The site on small nuclear ribonucleoprotein E poses a problem of mixed chemistry. A helix and neighbouring strands expose hydrophobic side chains and backbone polar groups, bordered by both acidic and basic residues. The binder, a nanobody of 121 residues, has to accommodate all of these together. Every structure and binding outcome described here is a computational prediction, and none comes from an assay.

Target sequence: MLQSVLLLCFSLSAVLQNLIFRYLQNRSRIQVWLYEQVNMRIEGCIIGFDEYMNLVLDDAEEIHSKTKSRKQLGRIMLKGDNITLLQSVSN

Starting nanobody: QVQLVESGGGLVQAGGSLRLSCAASGFTSSNYTTHWYRQAPGKEREWVAAIFSRSGSSHYADSVKGRFTISRDNAKNTVYLQMNSLKPEDTAVYYCNVLDIRGGTGFGHYWGQGTQVTVSS

Co-folded model of the target and the binder:
Amino acid sequence: MLQSVLLLCFSLSAVLQNLIFRYLQNRSRIQVWLYEQVNMRIEGCIIGFDEYMNLVLDDAEEIHSKTKSRKQLGRIMLKGDNITLLQSVSN
Amino acid sequence: QVQLVESGGGLVQAGGSLRLSCAASGFTSSNYTTHWYRQAPGKEREWVAAIFSRSGSSHYADSVKGRFTISRDNAKNTVYLQMNSLKPEDTAVYYCNVLDIRGGTGFGHYWGQGTQVTVSS
């Protein structure tokens, strides 16, 4: 099973859509890397997404790259054009 | 306000078919995704299928691929789940769920009340 997906473009494809639906099916907690954001990433559970890769995450946390500190964000939406990488948290 | 009303559940023998409906109202956006989930007694809620509003692209959980079909009637603003070759393990309350992306940073996430499907052996 793929544990990470490197997003090299922002267009939705059937392969990418199916991978994200597998995260939804498996209730996977994922980490999300954002375009031009090297200082932090977002972690959360996918509860929905649209065909433009806009994601709604529940129990979301902001994870700072240097300190590894976590900030609770609750339920958030991430704009798809800002997402560069999705990775399953190993569980 | 968005309202979702599921219907079409019932009792059916194994191998039979049912068609569930999710009638939706109150959307202000054309960009939303409709999901079906199900929950059997004592189990976690399980994702079943989804359809995108614009493309009509459909997706299925492994356990239902080839047996269930999700479709949309734009004129009625209704999403259907055609369930064929039903098995006792399909017994659950089926829920309609809508993710409505409203431009900018706004979104809505809505659930229906559910409809019971019981498949007897």

Numbering is sequential along each chain and follows no antibody scheme. At the start, binder Trp47, Ala50, Phe52 and His59 gather around Phe21 of the target helix. From CDR3, Leu99, Ile101, Phe107 and His109 lie against the target strands, while binder Asn31 and Ser55 hydrogen-bond to target Asp50 and Glu51, respectively.

Round 1 tries His35Met + Arg102Lys, and the predicted effect is strongly positive, making this the current lead. In CDR1, His35 only grazes target Phe21, Leu24 and Gly48, whereas methionine settles against Leu24. CDR3 position 102 has no lasting contact in either form. A flexible nonpolar side chain plausibly suits this hydrophobic patch, though neither replacement is tested alone. The gain comes despite lost polar links from binder Arg54 to target Tyr52 and from binder Asp62 to target Arg22 and Gln25.

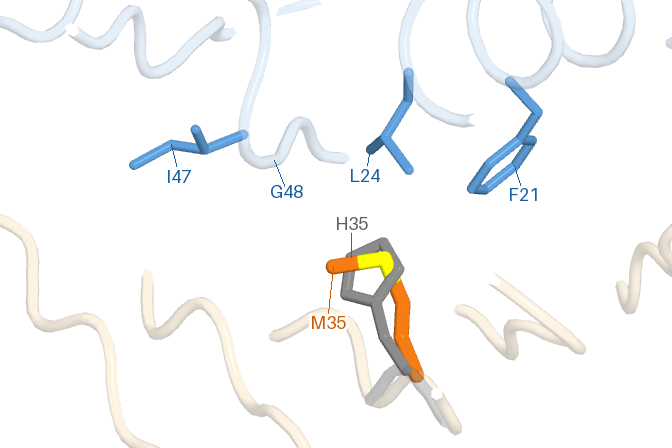
His35Met, with the old side chain gray, the new one orange, and target Phe21, Leu24, Ile47 and Gly48 blue. In every panel, a dashed line is a polar contact in that particular model; the description keeps to bonds found in a majority of the models.

In round 2, Phe52Arg + Ser55Tyr ranks far lower than the current lead. Before these CDR2 replacements, Phe52 nestles among target Gln17, Phe21, Phe49, Asp50 and Glu51, and Ser55 bonds to Glu51 through both backbone and side chain. The variant cannot be placed reliably, so its contacts are unknown. A charge among aromatic rings and added bulk at position 55 are both possible causes.

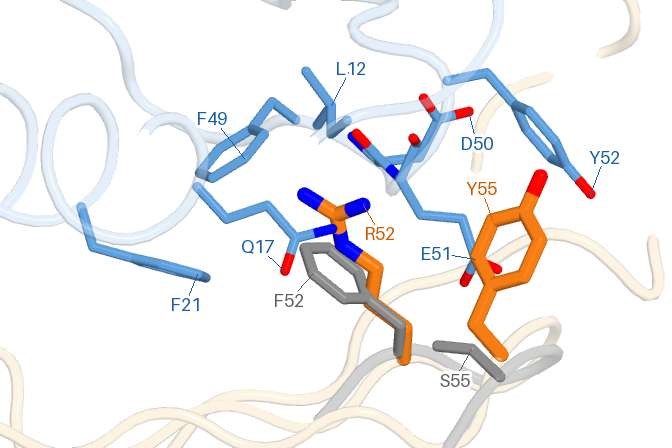
Phe52Arg + Ser55Tyr, overlaid on the earlier pose beside target Gln17, Phe21, Phe49 and Glu51.

Gly104Asp, in round 3, is predicted to be tolerated, with no clear gain, and is not kept. This CDR3 position exchanges a backbone hydrogen bond to target Lys79 for a salt bridge, while binder Gly103 takes up a backbone bond to that lysine. The cost of desolvating the charges may offset their attraction.

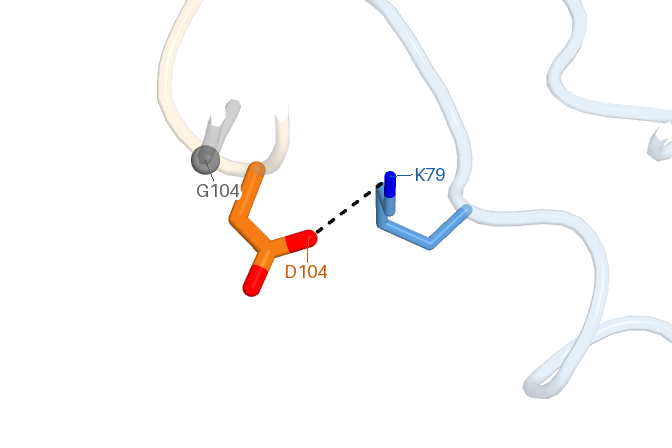
Gly104Asp beside target Lys79.

Round 4 combines Phe52Ile + Ser55Pro + Gly106Arg + Phe107Leu, which is expected to be a much weaker binder. No dependable pose emerges. The variant gives up the ring at position 52 and the CDR3 ring that rests on target Val56, Arg75, Ile76 and Met77. Proline also lacks serine's hydrogen-bond donors, and arginine adds bulk near target Met77. Any of these could contribute.

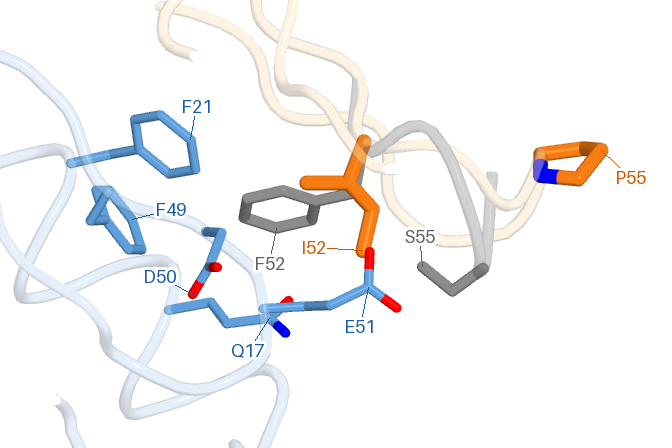
Phe52Ile + Ser55Pro, overlaid on the earlier pose with target Phe21, Phe49 and Glu51.

With Gly104Thr in round 5, the ranking is essentially unchanged and the current lead stays. Threonine only brushes target Lys79, but binder Gly103 again supplies the backbone bond, and binder Asp62 regains its salt bridge to target Arg22. The loop seems able to hold the lysine in more than one way.

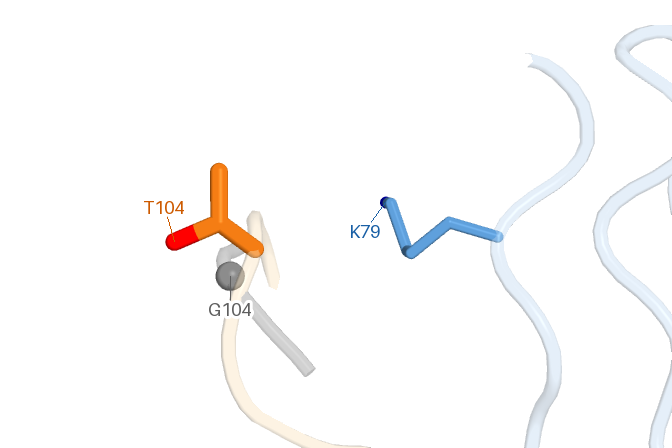
Gly104Thr beside target Lys79.

Round 6 makes His109Tyr, which is predicted to be advantageous and is carried forward. Histidine at this CDR3 position already leans on target Ile47. Tyrosine keeps that contact, hydrogen-bonds to the Ile47 backbone and also lies against target Arg75. Its longer reach and terminal hydroxyl probably let it combine packing with a bond to the strand.

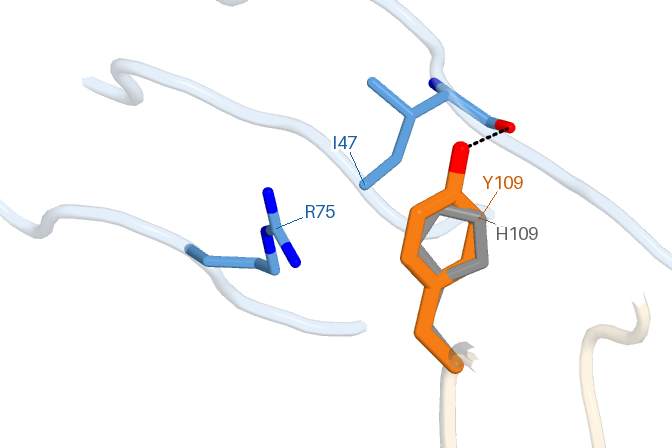
His109Tyr with target Ile47 and Arg75.

In round 7, Tyr32Thr + Ser57Asn + Asp100Glu + Gly103Ser ranks higher and becomes the current lead. Positions 32 in CDR1 and 100 and 103 in CDR3 have no persistent target contact before or after, and CDR2 position 57 still only skims target Gln17. Elsewhere, binder Thr105 gains packing against target Lys79, while binder Asn31 loses packing against target Asp50. These contacts do not clearly explain the gain.

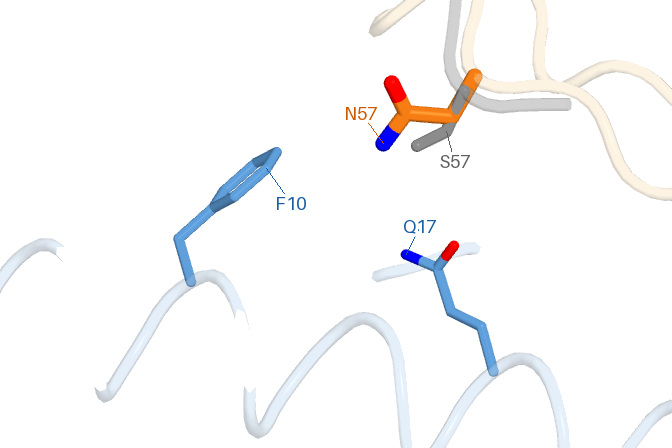
Ser57Asn with target Phe10 and Gln17.

Round 8 introduces Ser55Asp + Leu99Trp, and the modelled interface deteriorates sharply. Aspartate bonds to target Gln17 but replaces serine's hydrogen bonds to target Glu51 with a close approach of two negative charges. Tryptophan retains leucine's contacts with target Gly48, Phe49 and Val56, reaches Asp50 and Asn54, and bonds to the Phe49 backbone. Despite some new contacts elsewhere, binder Tyr109 loses its bond to target Ile47. Repulsion, crowding or both may be responsible.

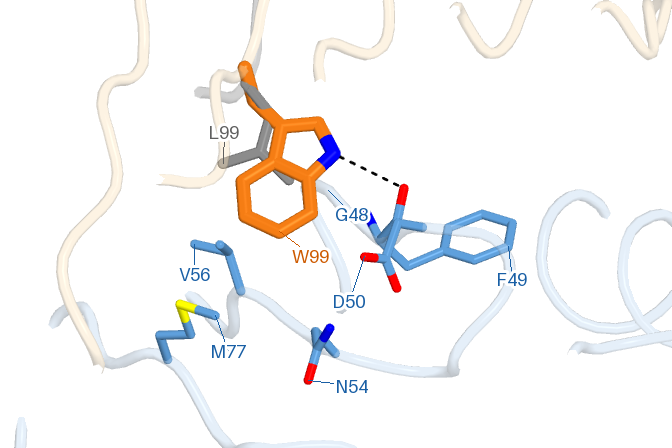
Leu99Trp among target Gly48, Phe49, Asp50, Asn54 and Val56.

Leu99Trp comes alone in round 9, and its predicted effect is strongly negative. The indole covers leucine's target partners plus Leu55, but binder Ser55 loses its backbone bond to target Glu51, and binder Ile101 and Phe107 lose packing against target Met77 and Ile76, respectively. Tryptophan is thus enough to cause a large drop, probably because its bulk displaces other parts of the interface.

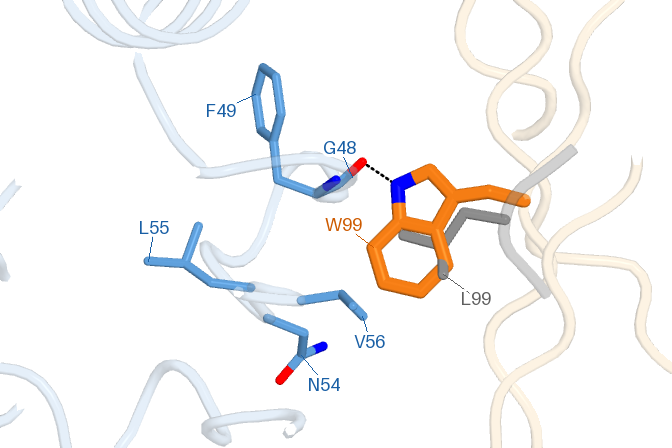
Leu99Trp among target Gly48, Phe49, Leu55 and Val56.

Round 10 pairs Ser55Ile + Phe107His, a combination predicted to be highly damaging. Isoleucine keeps the backbone bond to target Glu51 but has no hydroxyl for the side-chain bond. Histidine still meets target Val56, Ile76 and Met77, though no longer Arg75, and its more polar ring may suit this surface less well. Binder Thr105 also loses its packing on target Lys79, and binder Tyr109 its hydrogen bond.

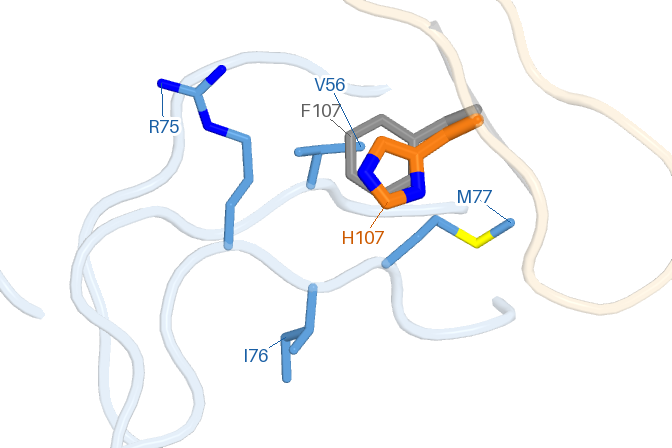
Phe107His with target Val56, Arg75, Ile76 and Met77.

Phe52His + Phe107Ile, in round 11, ranks far lower. The variant has no trustworthy placement from which to read contacts. Both phenylalanines pack broadly in the current lead, so a polar ring at one position and a smaller, branched chain at the other may leave hydrophobic surface poorly covered.

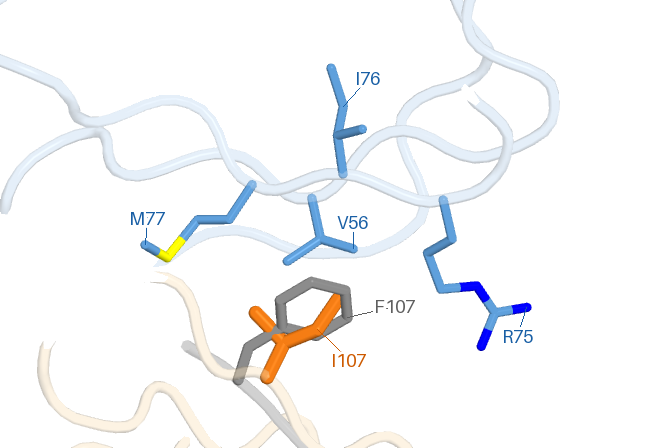
Phe107Ile with target Val56, Arg75, Ile76 and Met77.

Round 12 tests Ile101Glu, and the variant is expected to be a far weaker binder. Isoleucine rests against target Asp50 and Met77. Glutamate loses that packing and brings its own negative charge close to Asp50, which likely explains the drop. Binder Asn31 also loses its bond to that aspartate, and binder Ser55 its backbone bond to target Glu51. New contacts elsewhere, including a bond from binder Tyr37 to target Ile47, do not compensate.

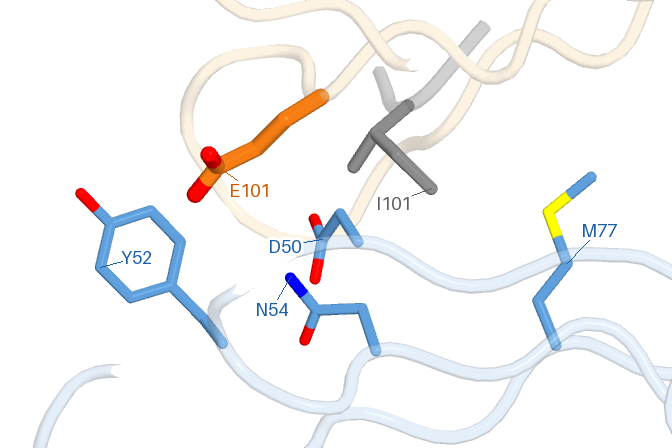
Ile101Glu with target Asp50, Tyr52, Asn54 and Met77.

For Asn31Phe + Asn57Gln + Gly106Tyr + Tyr109Phe in round 13, the predicted effect is negative. Phe31 cannot make asparagine's bond to target Asp50. Phe109 preserves the packing on target Ile47 and Arg75 but loses the bond to the Ile47 backbone, consistent with a role for the tyrosine hydroxyl. Gln57 gains a bond to target Gln17, and position 106 still hardly reaches target Met77. The lost bonds plausibly outweigh the new one.

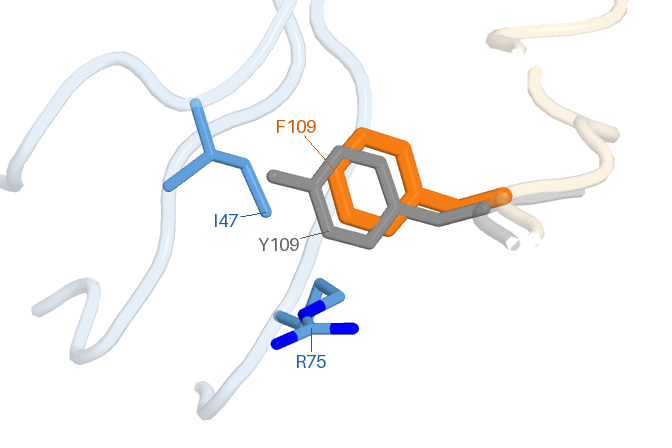
Tyr109Phe with target Ile47 and Arg75.

Round 14 brings Phe52Leu + Arg54Gln + Ser55Thr + Phe107Ile, and the modelled interface deteriorates greatly. Leu52 keeps only faint contact with target Gln17 and Phe49, and Thr55 lets go of target Glu51, although Gln54 now packs there. Ile107 no longer reaches target Arg75, and CDR3 also loses its hold on target Lys79 and its bond to Ile47. Smaller aliphatic chains appear to be poor substitutes for the rings, but the individual effects cannot be separated.

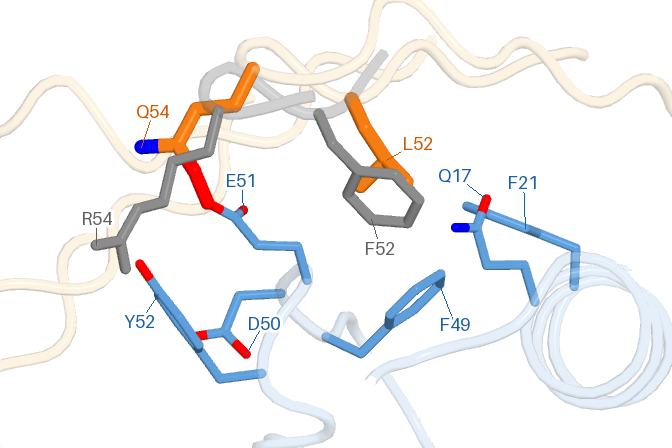
Phe52Leu + Arg54Gln with target Gln17, Phe21, Phe49, Glu51 and Tyr52.

In round 15, Asn57Phe + Leu99Lys + Gly106Glu + Tyr109Asn is predicted to be severely damaging. The pose is too uncertain to assign contacts. Lysine would bring a charge to leucine's nonpolar seat by target Phe49 and Val56, and asparagine is probably too short to span target Ile47 and Arg75. The other two positions have only marginal contacts to lose.

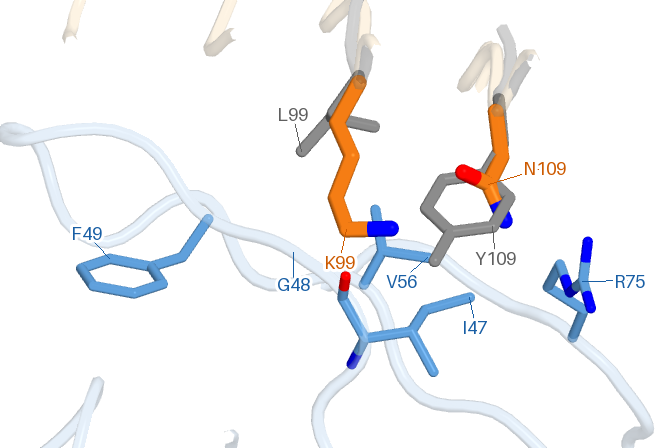
Leu99Lys + Tyr109Asn, overlaid on the earlier pose with target Ile47, Phe49, Val56 and Arg75.

Asn57Ser, in round 16, has a neutral predicted effect and is not adopted. Either side chain only grazes target Gln17. Since this restores the starting residue, it suggests that the gain in round 7 owes little to position 57.

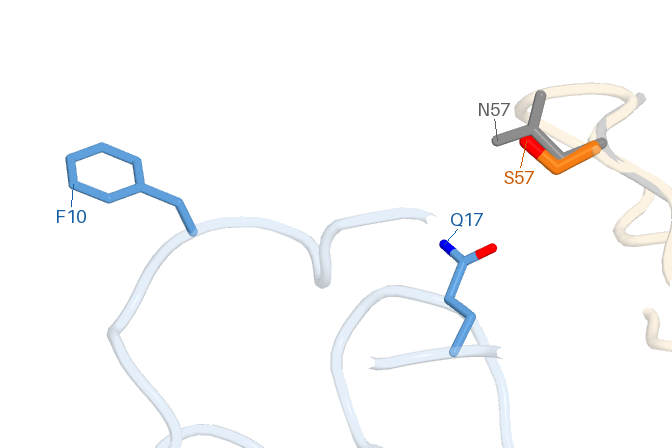
Asn57Ser with target Phe10 and Gln17.

Round 17 tries Ser55Asn + Asn57Leu + Ile101Leu + Gly104Arg, which ranks lower. Asn55 and Arg104 still touch target Glu51 and Lys79, respectively, but without the former hydrogen bonds, and binder Thr105 slips off Lys79. Leu101 preserves the packing on target Asp50 and Met77, and Leu57 stays peripheral. The missing hydrogen bonds are a plausible cause.

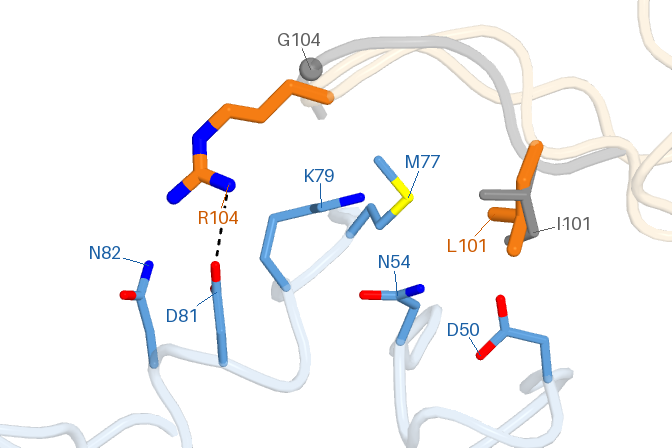
Ile101Leu + Gly104Arg with target Asp50, Met77, Lys79 and Asp81.

The best design overall is the lead from round 7, which carries His35Met + Arg102Lys, His109Tyr and Tyr32Thr + Ser57Asn + Asp100Glu + Gly103Ser. It ranks far higher than the start, and its interface is predicted with confidence.

Final nanobody: QVQLVESGGGLVQAGGSLRLSCAASGFTSSNTTTMWYRQAPGKEREWVAAIFSRSGNSHYADSVKGRFTISRDNAKNTVYLQMNSLKPEDTAVYYCNVLEIKSGTGFGYYWGQGTQVTVSS

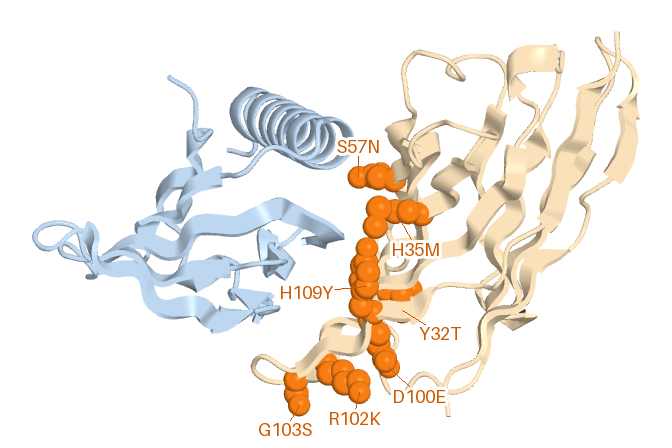
The whole final complex, with the target pale blue, the binder pale orange and the side chains that differ from the start as orange spheres.

The predictions favor a binder with closely fitted hydrophobic side chains and neutral hydrogen-bonding groups around them. Binder Phe52 and Trp47 cover the target helix around Phe21, with Met35 against target Leu24. Binder Leu99, Ile101 and Phe107 cover the strands around target Val56 and Met77. Phenylalanine appears preferred at binder positions 52 and 107, although neither is replaced alone, and medium-sized aliphatic chains suit 99 and 101. Tyrosine is favored at 109, where it both packs and bonds to the target backbone. Small neutral donors, binder Asn31 and Ser55, seem to suit target Asp50 and Glu51, while binder positions 57 and 104 accept some variation. The predictions argue against negative charge beside that acidic pair, tryptophan's bulk at position 99, and combinations that give up the aromatic packing or the surrounding hydrogen bonds.